The target is a CdiI immunity protein domain-containing protein from Paraburkholderia. Its binding site combines strands, loops and a little helix, and mixes aromatic and charged side chains.

Target sequence: MKMKESSVSVTSDSGHSQTLRLSGLLSEWLFATGFWSEVNATCGTMFDQYEEDLADTEVLIVIAQKIDQKIQGLRDVTTPTVEFVHGWAVDWTPLKATAKTEAFLGELMTLRNFLQEAVLKQASADLSL

Starting binder, a 63-residue minibinder: QLSAEPSDEEVEEIYRFFHRKDKGKPEERIIRIIRRFLAHQGVREEDREEYIRRYLELRAARQ

Here is the predicted structure of the unmutated complex.
Amino acid sequence: MKMKESSVSVTSDSGHSQTLRLSGLLSEWLFATGFWSEVNATCGTMFDQYEEDLADTEVLIVIAQKIDQKIQGLRDVTTPTVEFVHGWAVDWTPLKATAKTEAFLGELMTLRNFLQEAVLKQASADLSL
Amino acid sequence: QLSAEPSDEEVEEIYRFFHRKDKGKPEERIIRIIRRFLAHQGVREEDREEYIRRYLELRAARQ
């Protein structure tokens, strides 16, 4: 199955829209590790894969905080690659993926900075997960 | 890698992926989600409804 790239879109006061796309690997990894489930539990939201939802500023603050936790977790492990299961085939064989740790760290830091800027502007963001 | 006509294997994979996401959602919401998934997998618009029908059949059969 082809991995979907999640995206986060913010429209500024001037009417310009900015969109950050996450790689398919990072997008699947966030679902596989329960990231969005934790956001939902904290915020009372129902974010899920293949849905489009709005996150207000207060929710973006929580998302950015939990992205910081993911960044710290990857730094603490120090392995050069991340392996994870993102699904199972009909015979229950795990569908595995591998990503470079440094690539995930770079994407996560870019995402965190994007969210922090939106929070400073008291913006909301459209999440396409 | 999804074909134009759904195989039993493909429908089973779709069922496994979506049945847990289905919990607590209105039917129209899970249908919308599956349709978006099928579009992303490259299934032609005209072929998506059969996948959705087969998913709902399995859901009803497995309650």

The binder's first two helices face a site that includes target M1 to K4, D48 to E51 and A89 to W92. All structures and binding changes here are computational predictions, not observations. Each mutant is built on the working design, the best so far, and compared with it. Mutations always refer to the binder.

E9→K reverses a charge in helix 1, where E9 rests against target V90. Is predicted binding stronger or weaker?

Result: Neither; it is about equal, and the mutation is not kept. K9 only grazes V90, so this contact probably matters little.

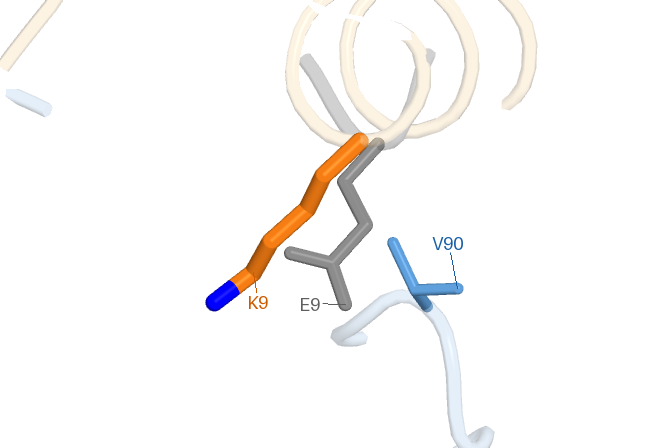
E9→K beside target V90, with the old side chain gray, the new one orange and target residues blue. Dashes in these pictures mark polar contacts in a single prediction; the discussion ignores those that don't recur across predictions.

H19→L and K21→R change helix 1, where H19 has no steady contact and K21 forms a salt bridge with target D48. Is this mutant predicted to outperform the working design?

Result: It is, and it becomes the working design. L19 also lacks a steady contact, while R21 lies against target Q49 and hydrogen-bonds to it. Arginine's longer reach may help, though the mutations are not separated here.

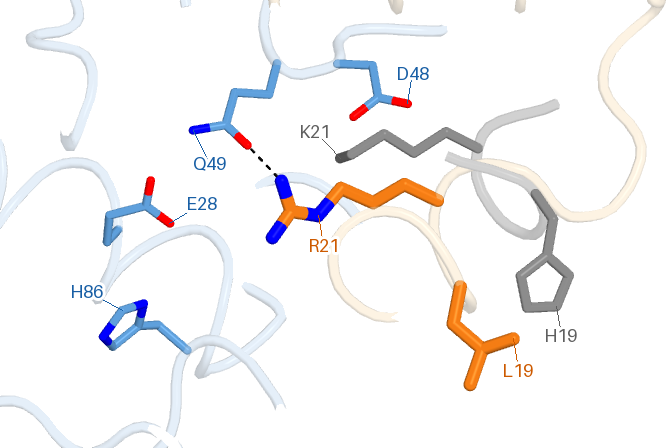
K21→R and H19→L with target E28, D48, Q49 and H86.

F17→A removes a helix 1 ring that touches target M1, and R32→P replaces a helix 2 salt-bridge partner of target E51. Would the predictions prefer this mutant?

Result: No, it is predicted to bind far worse, with no reliable placement on the target. Alanine may leave a gap, and proline may disrupt the helix.

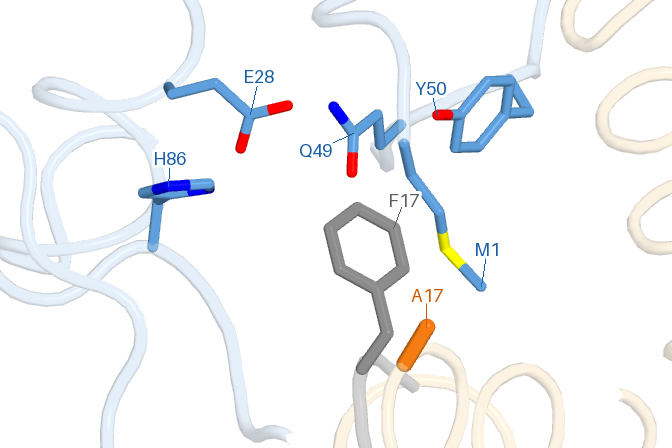
F17→A with target M1, Q49, Y50 and H86.

F18→L replaces a helix 1 ring lying against target Y50, and R32→V replaces the arginine paired with target E51. Does predicted binding strengthen or weaken?

Result: It weakens. Neither new residue holds a steady contact. Losing the aromatic packing, the charge pair or both could be responsible.

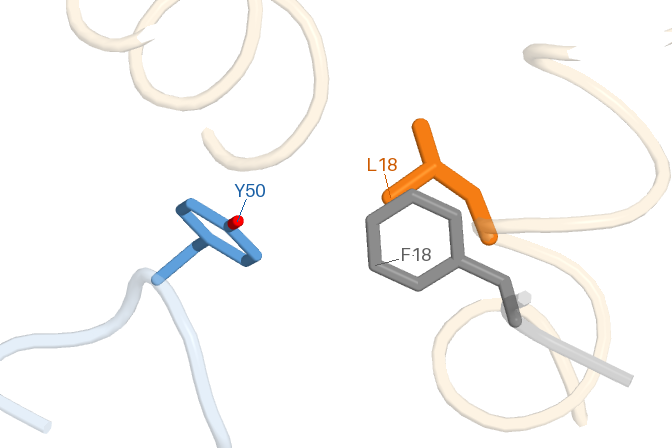
F18→L beside target Y50.

F37→V and Q41→K alter helix 2. F37 contacts target M1 and Y50, while Q41 touches target M1 and K2 and hydrogen-bonds to the K2 backbone. Does the mutant outperform the working design in the model?

Result: No, it underperforms and sits differently. V37 keeps only Y50, and K41 bonds to target E28 and H86. These new partners apparently cannot replace the original hold on the target's N-terminus.

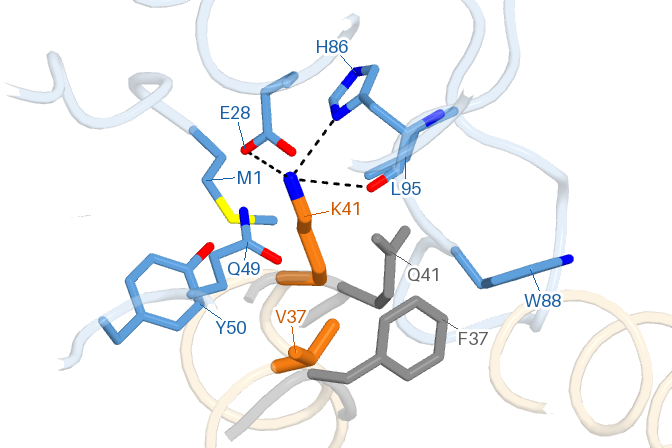
Q41→K and F37→V, with the earlier binder superimposed, near target M1, E28, Y50 and H86.

R29→M, R36→A and Q41→N change helix 2 residues that hydrogen-bond to the target backbone at M46, Y50 and K2, respectively. R29 also pairs with target E51. Which is expected to bind better, the mutant or the working design?

Result: The working design, by far. The model cannot place the mutant confidently, perhaps because several polar anchors change at once.

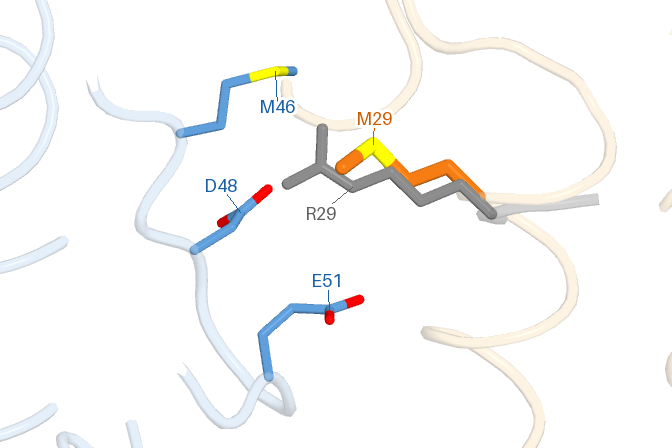
R29→M with target M46, D48 and E51.

R16→V, R36→T and H40→V introduce small, β-branched side chains. R16 touches target V90 and W92, R36 touches target Y50, and H40 touches target K2, K4 and Y50; all also hydrogen-bond to target backbone. Is predicted binding stronger or weaker?

Result: Far stronger, and all three mutations carry forward. The hydrogen bonds go, but V16 keeps V90 and W92, T36 keeps Y50, and V40 keeps K4. Binder L19 now reaches W92, and binder I33 reaches Y50. Shorter side chains may let the helices settle closer, though no mutation can be credited alone.

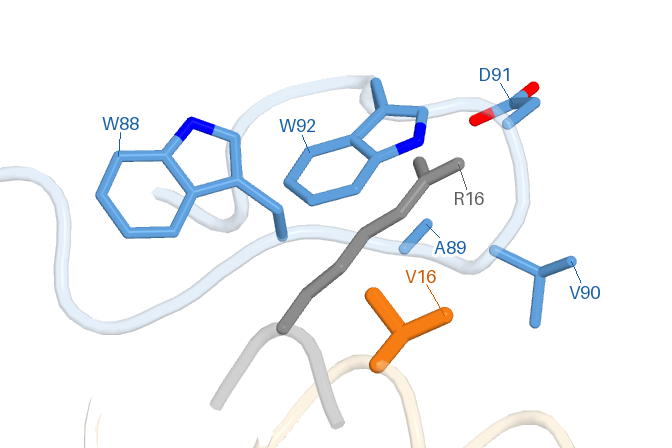
R16→V with target W88, A89, V90 and W92.

I33→L moves a side-chain branch in helix 2, where I33 sits against target Y50 and E51. Is the mutant predicted to outperform the working design?

Result: No, it falls far short. L33 touches the same residues, although binder R29 loses its packing against E51. The contacts hardly explain so large a drop; leucine's shape may fit poorly.

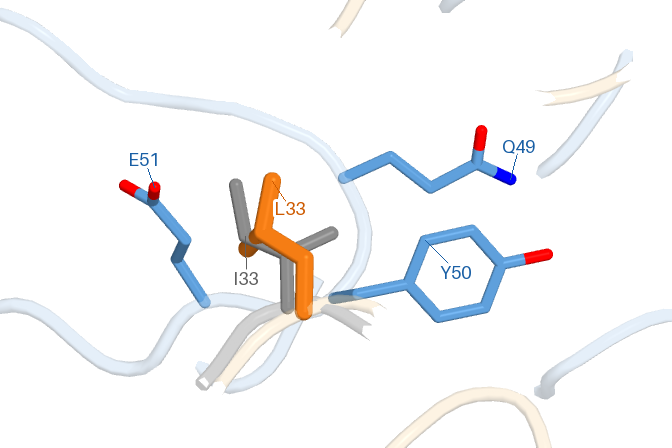
I33→L with target Q49, Y50 and E51.

E13→N changes a helix 1 contact with target V90. It comes with R29→H, at a salt bridge to target E51, and I33→K, against target Y50 and E51. Would the model prefer this mutant?

Result: No, predicted binding is far worse. N13 keeps V90, H29 hydrogen-bonds to E51, and K33 gains a salt bridge with target D48. Histidine's weaker charge or lysine's charge in a packed position may outweigh that gain.

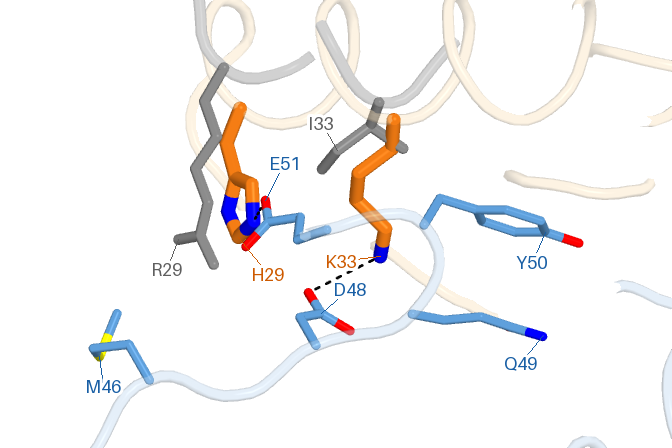
I33→K and R29→H with target M46, D48, Y50 and E51.

F17→L and L19→I keep both positions hydrophobic. F17 now spans target M1 and Y50, and L19 touches target W92. Is binding expected to be stronger or weaker?

Result: Weaker. L17 reaches M1 but not Y50, and I19 has no steady contact. Hydrophobicity alone seems insufficient without the right size and shape.

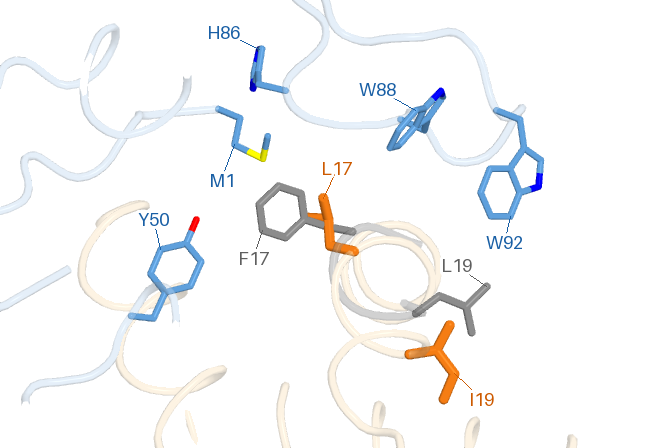
F17→L and L19→I with target M1, Y50 and W92.

I14→V, F17→I and R21→K shrink helix 1 side chains. I14 grazes target M1, F17 meets M1 and Y50, and R21 currently just brushes target Q49 and H86. Does this mutant come out ahead in the prediction?

Result: No, it underperforms. V14 loses contact and I17 scarcely reaches M1. K21 pairs with target D48, which apparently does not compensate for the lost packing.

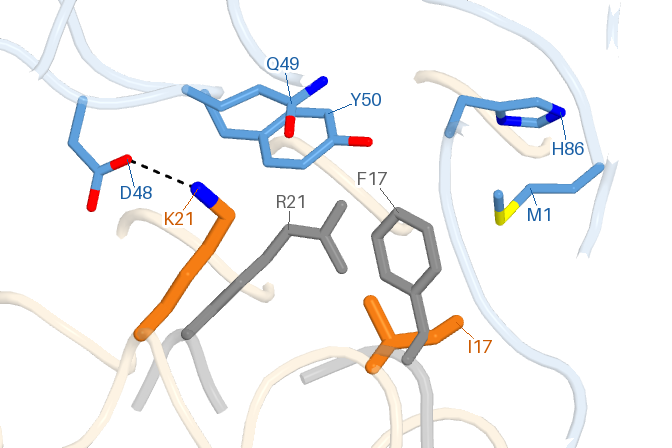
R21→K and F17→I with target M1, D48, Q49 and Y50.

F17→S, L19→M and I33→Y replace residues that contact, in turn, target M1 and Y50, W92, and Y50 and E51. Would the predictions favor this mutant over the working design?

Result: No, the working design is predicted to bind far better, and the mutant has no dependable binding position. Serine may leave a hollow while tyrosine crowds the interface.

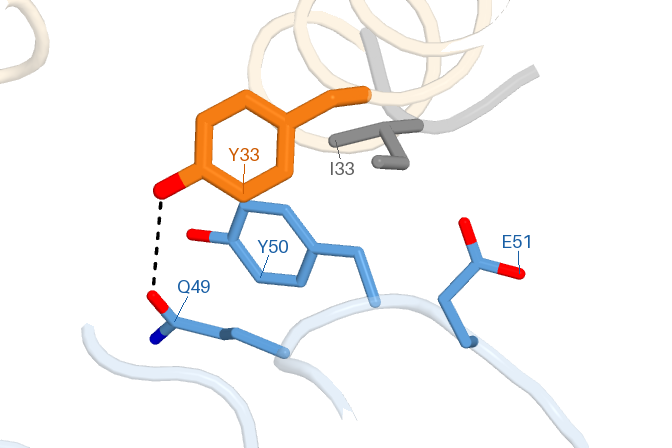
I33→Y with target Q49, Y50 and E51.

E12→D and E13→N shorten helix 1 side chains touching target V90, while K25→R changes a loop residue paired with target D48. Is modelled binding stronger or weaker?

Result: Far weaker. N13 and R25 keep their partners, but D12 only skims V90. Binder V16 and L19 lose target W92, and binder F17 loses target Y50, suggesting that helix 1 sits less snugly.

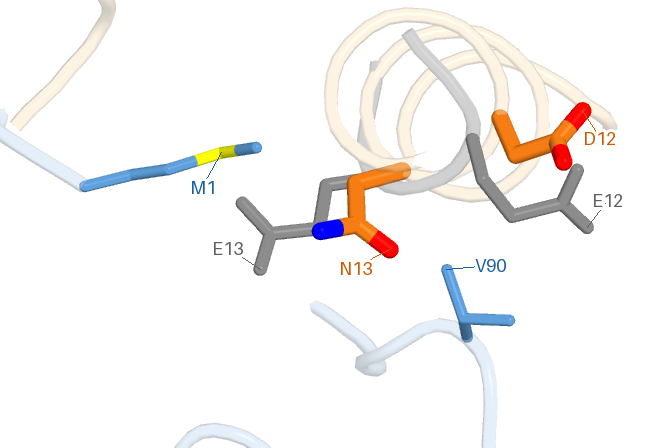
E13→N and E12→D with target M1 and V90.

E13→R and F18→K put positive charges where helix 1 touches target V90 and Y50, respectively. Is the mutant expected to outperform the working design?

Result: No, it does far worse, and the binder shifts. R13 still touches V90, but K18 has no steady contact, and other helix 1 residues lose V90 and W92. Lysine is probably a poor substitute for a ring beside Y50.

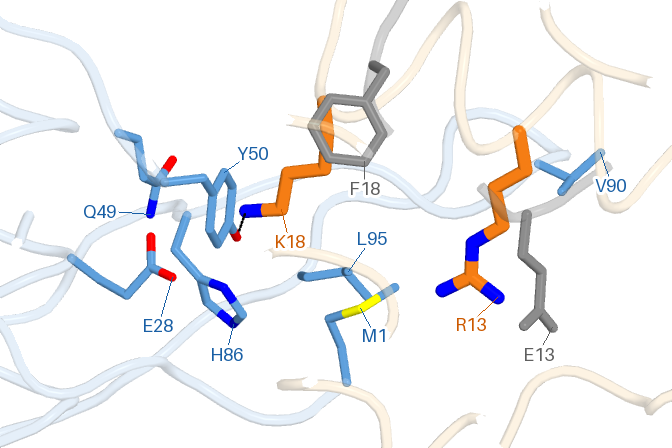
E13→R and F18→K with target M1, Y50 and V90.

I33→V removes one carbon from the side chain lying against target Y50 and E51. Would the model prefer this mutant?

Result: Yes, it is predicted to bind better and becomes the working design. V33 keeps both contacts, and binder K23 and K25 gain salt bridges with target D48 and E51, respectively. Given leucine's result, a compact β-branched shape seems to suit this spot, perhaps letting the loop approach the acidic patch.

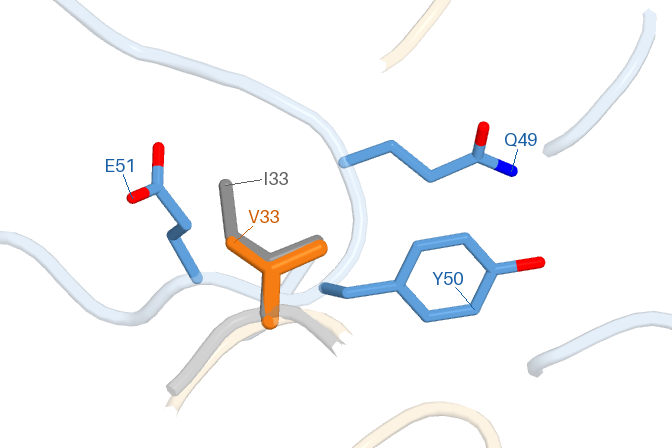
I33→V with target Q49, Y50 and E51.

I14→V trims a residue grazing target M1, V33→I restores isoleucine against target Y50 and E51, and T36→V removes a hydroxyl beside target K4 and Y50. Is predicted binding stronger or weaker?

Result: Far weaker. Each position keeps its contacts, but binder K25 loses its salt bridge with E51. Undoing valine 33 probably contributes; the contacts do not explain the full drop.

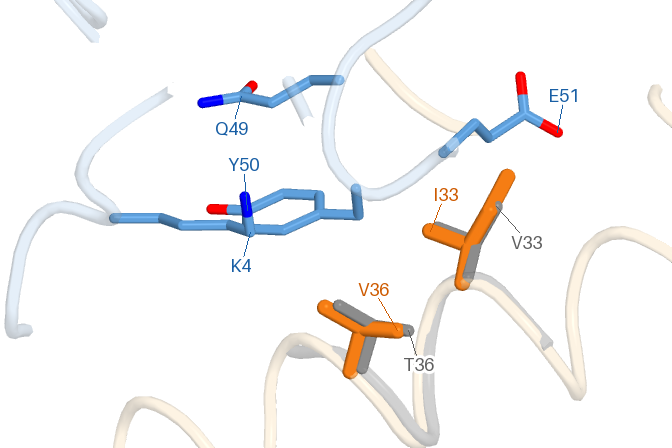
V33→I and T36→V with target K4, Y50 and E51.

R21→K keeps the charge of a residue that now forms a salt bridge with target E28 and hydrogen-bonds to target Q49 and the H86 backbone. Does the mutant outperform the working design in the model?

Result: No, it underperforms. K21 retains only Q49, and binder K23 loses target D48. Arginine's broad guanidinium group can likely link partners that lysine's single amine cannot.

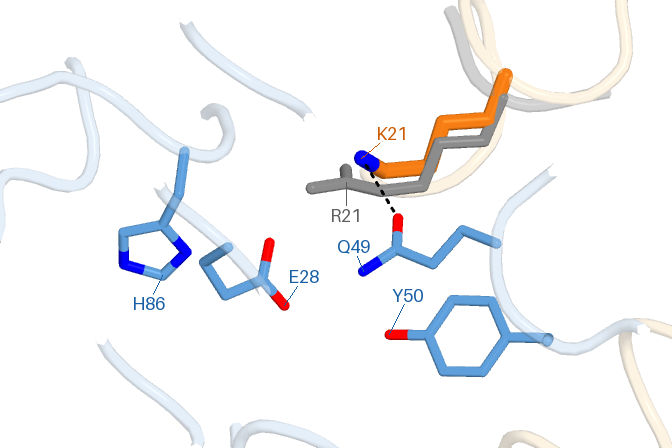
R21→K with target E28, Q49 and H86.

F17→N makes the contact with target M1 and Y50 polar, while R21→K changes the link to target E28, Q49 and H86. Would the predictions prefer this mutant?

Result: No, it is expected to bind far worse. N17 hydrogen-bonds to the target W88 backbone, and K21 meets Q49 and Y50. The drop exceeds that for R21→K alone, suggesting that a hydrogen bond cannot replace the ring's packing.

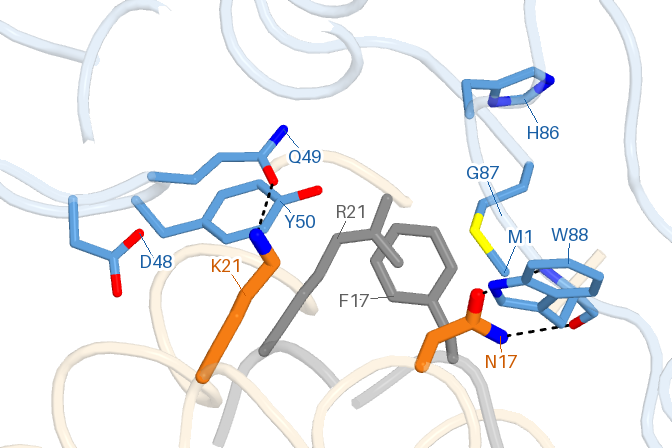
R21→K and F17→N with target M1, Q49, Y50 and W88.

E13→R and I14→P change helix 1 residues that now touch and graze target M1, respectively, while R29→A removes a salt-bridge partner of target E51. Is computed binding stronger or weaker?

Result: Far weaker, and the binder shifts. R13 brushes target W88, P14 meets target W88 and W92, and A29 barely reaches target D48. Proline may distort helix 1 while the lost charge pair loosens helix 2.

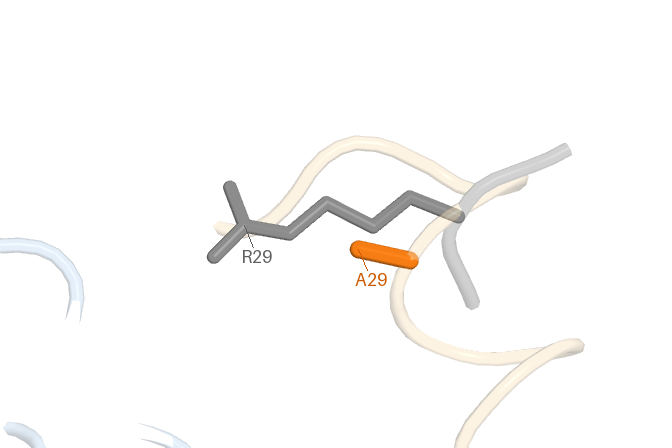
R29→A with the earlier binder superimposed and no target residue close enough to draw.

The best design carries R16→V, H19→L, K21→R, I33→V, R36→T and H40→V. It is predicted to bind far better than the start, with a confidently modelled interface.

Final sequence: QLSAEPSDEEVEEIYVFFLRRDKGKPEERIIRVIRTFLAVQGVREEDREEYIRRYLELRAARQ

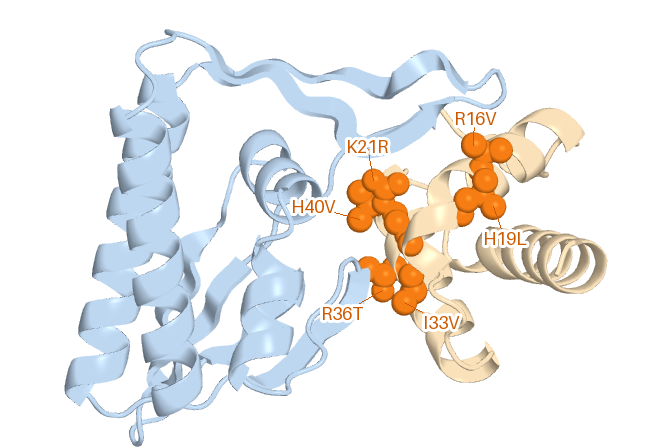
The whole final complex, with the target pale blue, the binder pale orange and side chains that differ from the start as orange spheres.

The predictions favor a binder that surrounds target Y50 with aromatic F17, F18 and F37 and compact V33 and T36, with F17 and F37 also covering target M1. Binder V16 and L19 supply hydrophobic contacts to target V90 and W92, while V40 and Q41 hold the target's N-terminus. Positive side chains suit the acidic residues: R21 for target E28, and K23, K25 and R29 for target D48 and E51.

The clearest predicted preferences are valine over isoleucine or leucine at binder position 33, arginine over lysine at 21, and phenylalanine over asparagine at 17. Evidence from combined mutations is less specific, but argues against removing the aromatic rings, replacing R29, shortening E12 and E13, or putting proline in either helix.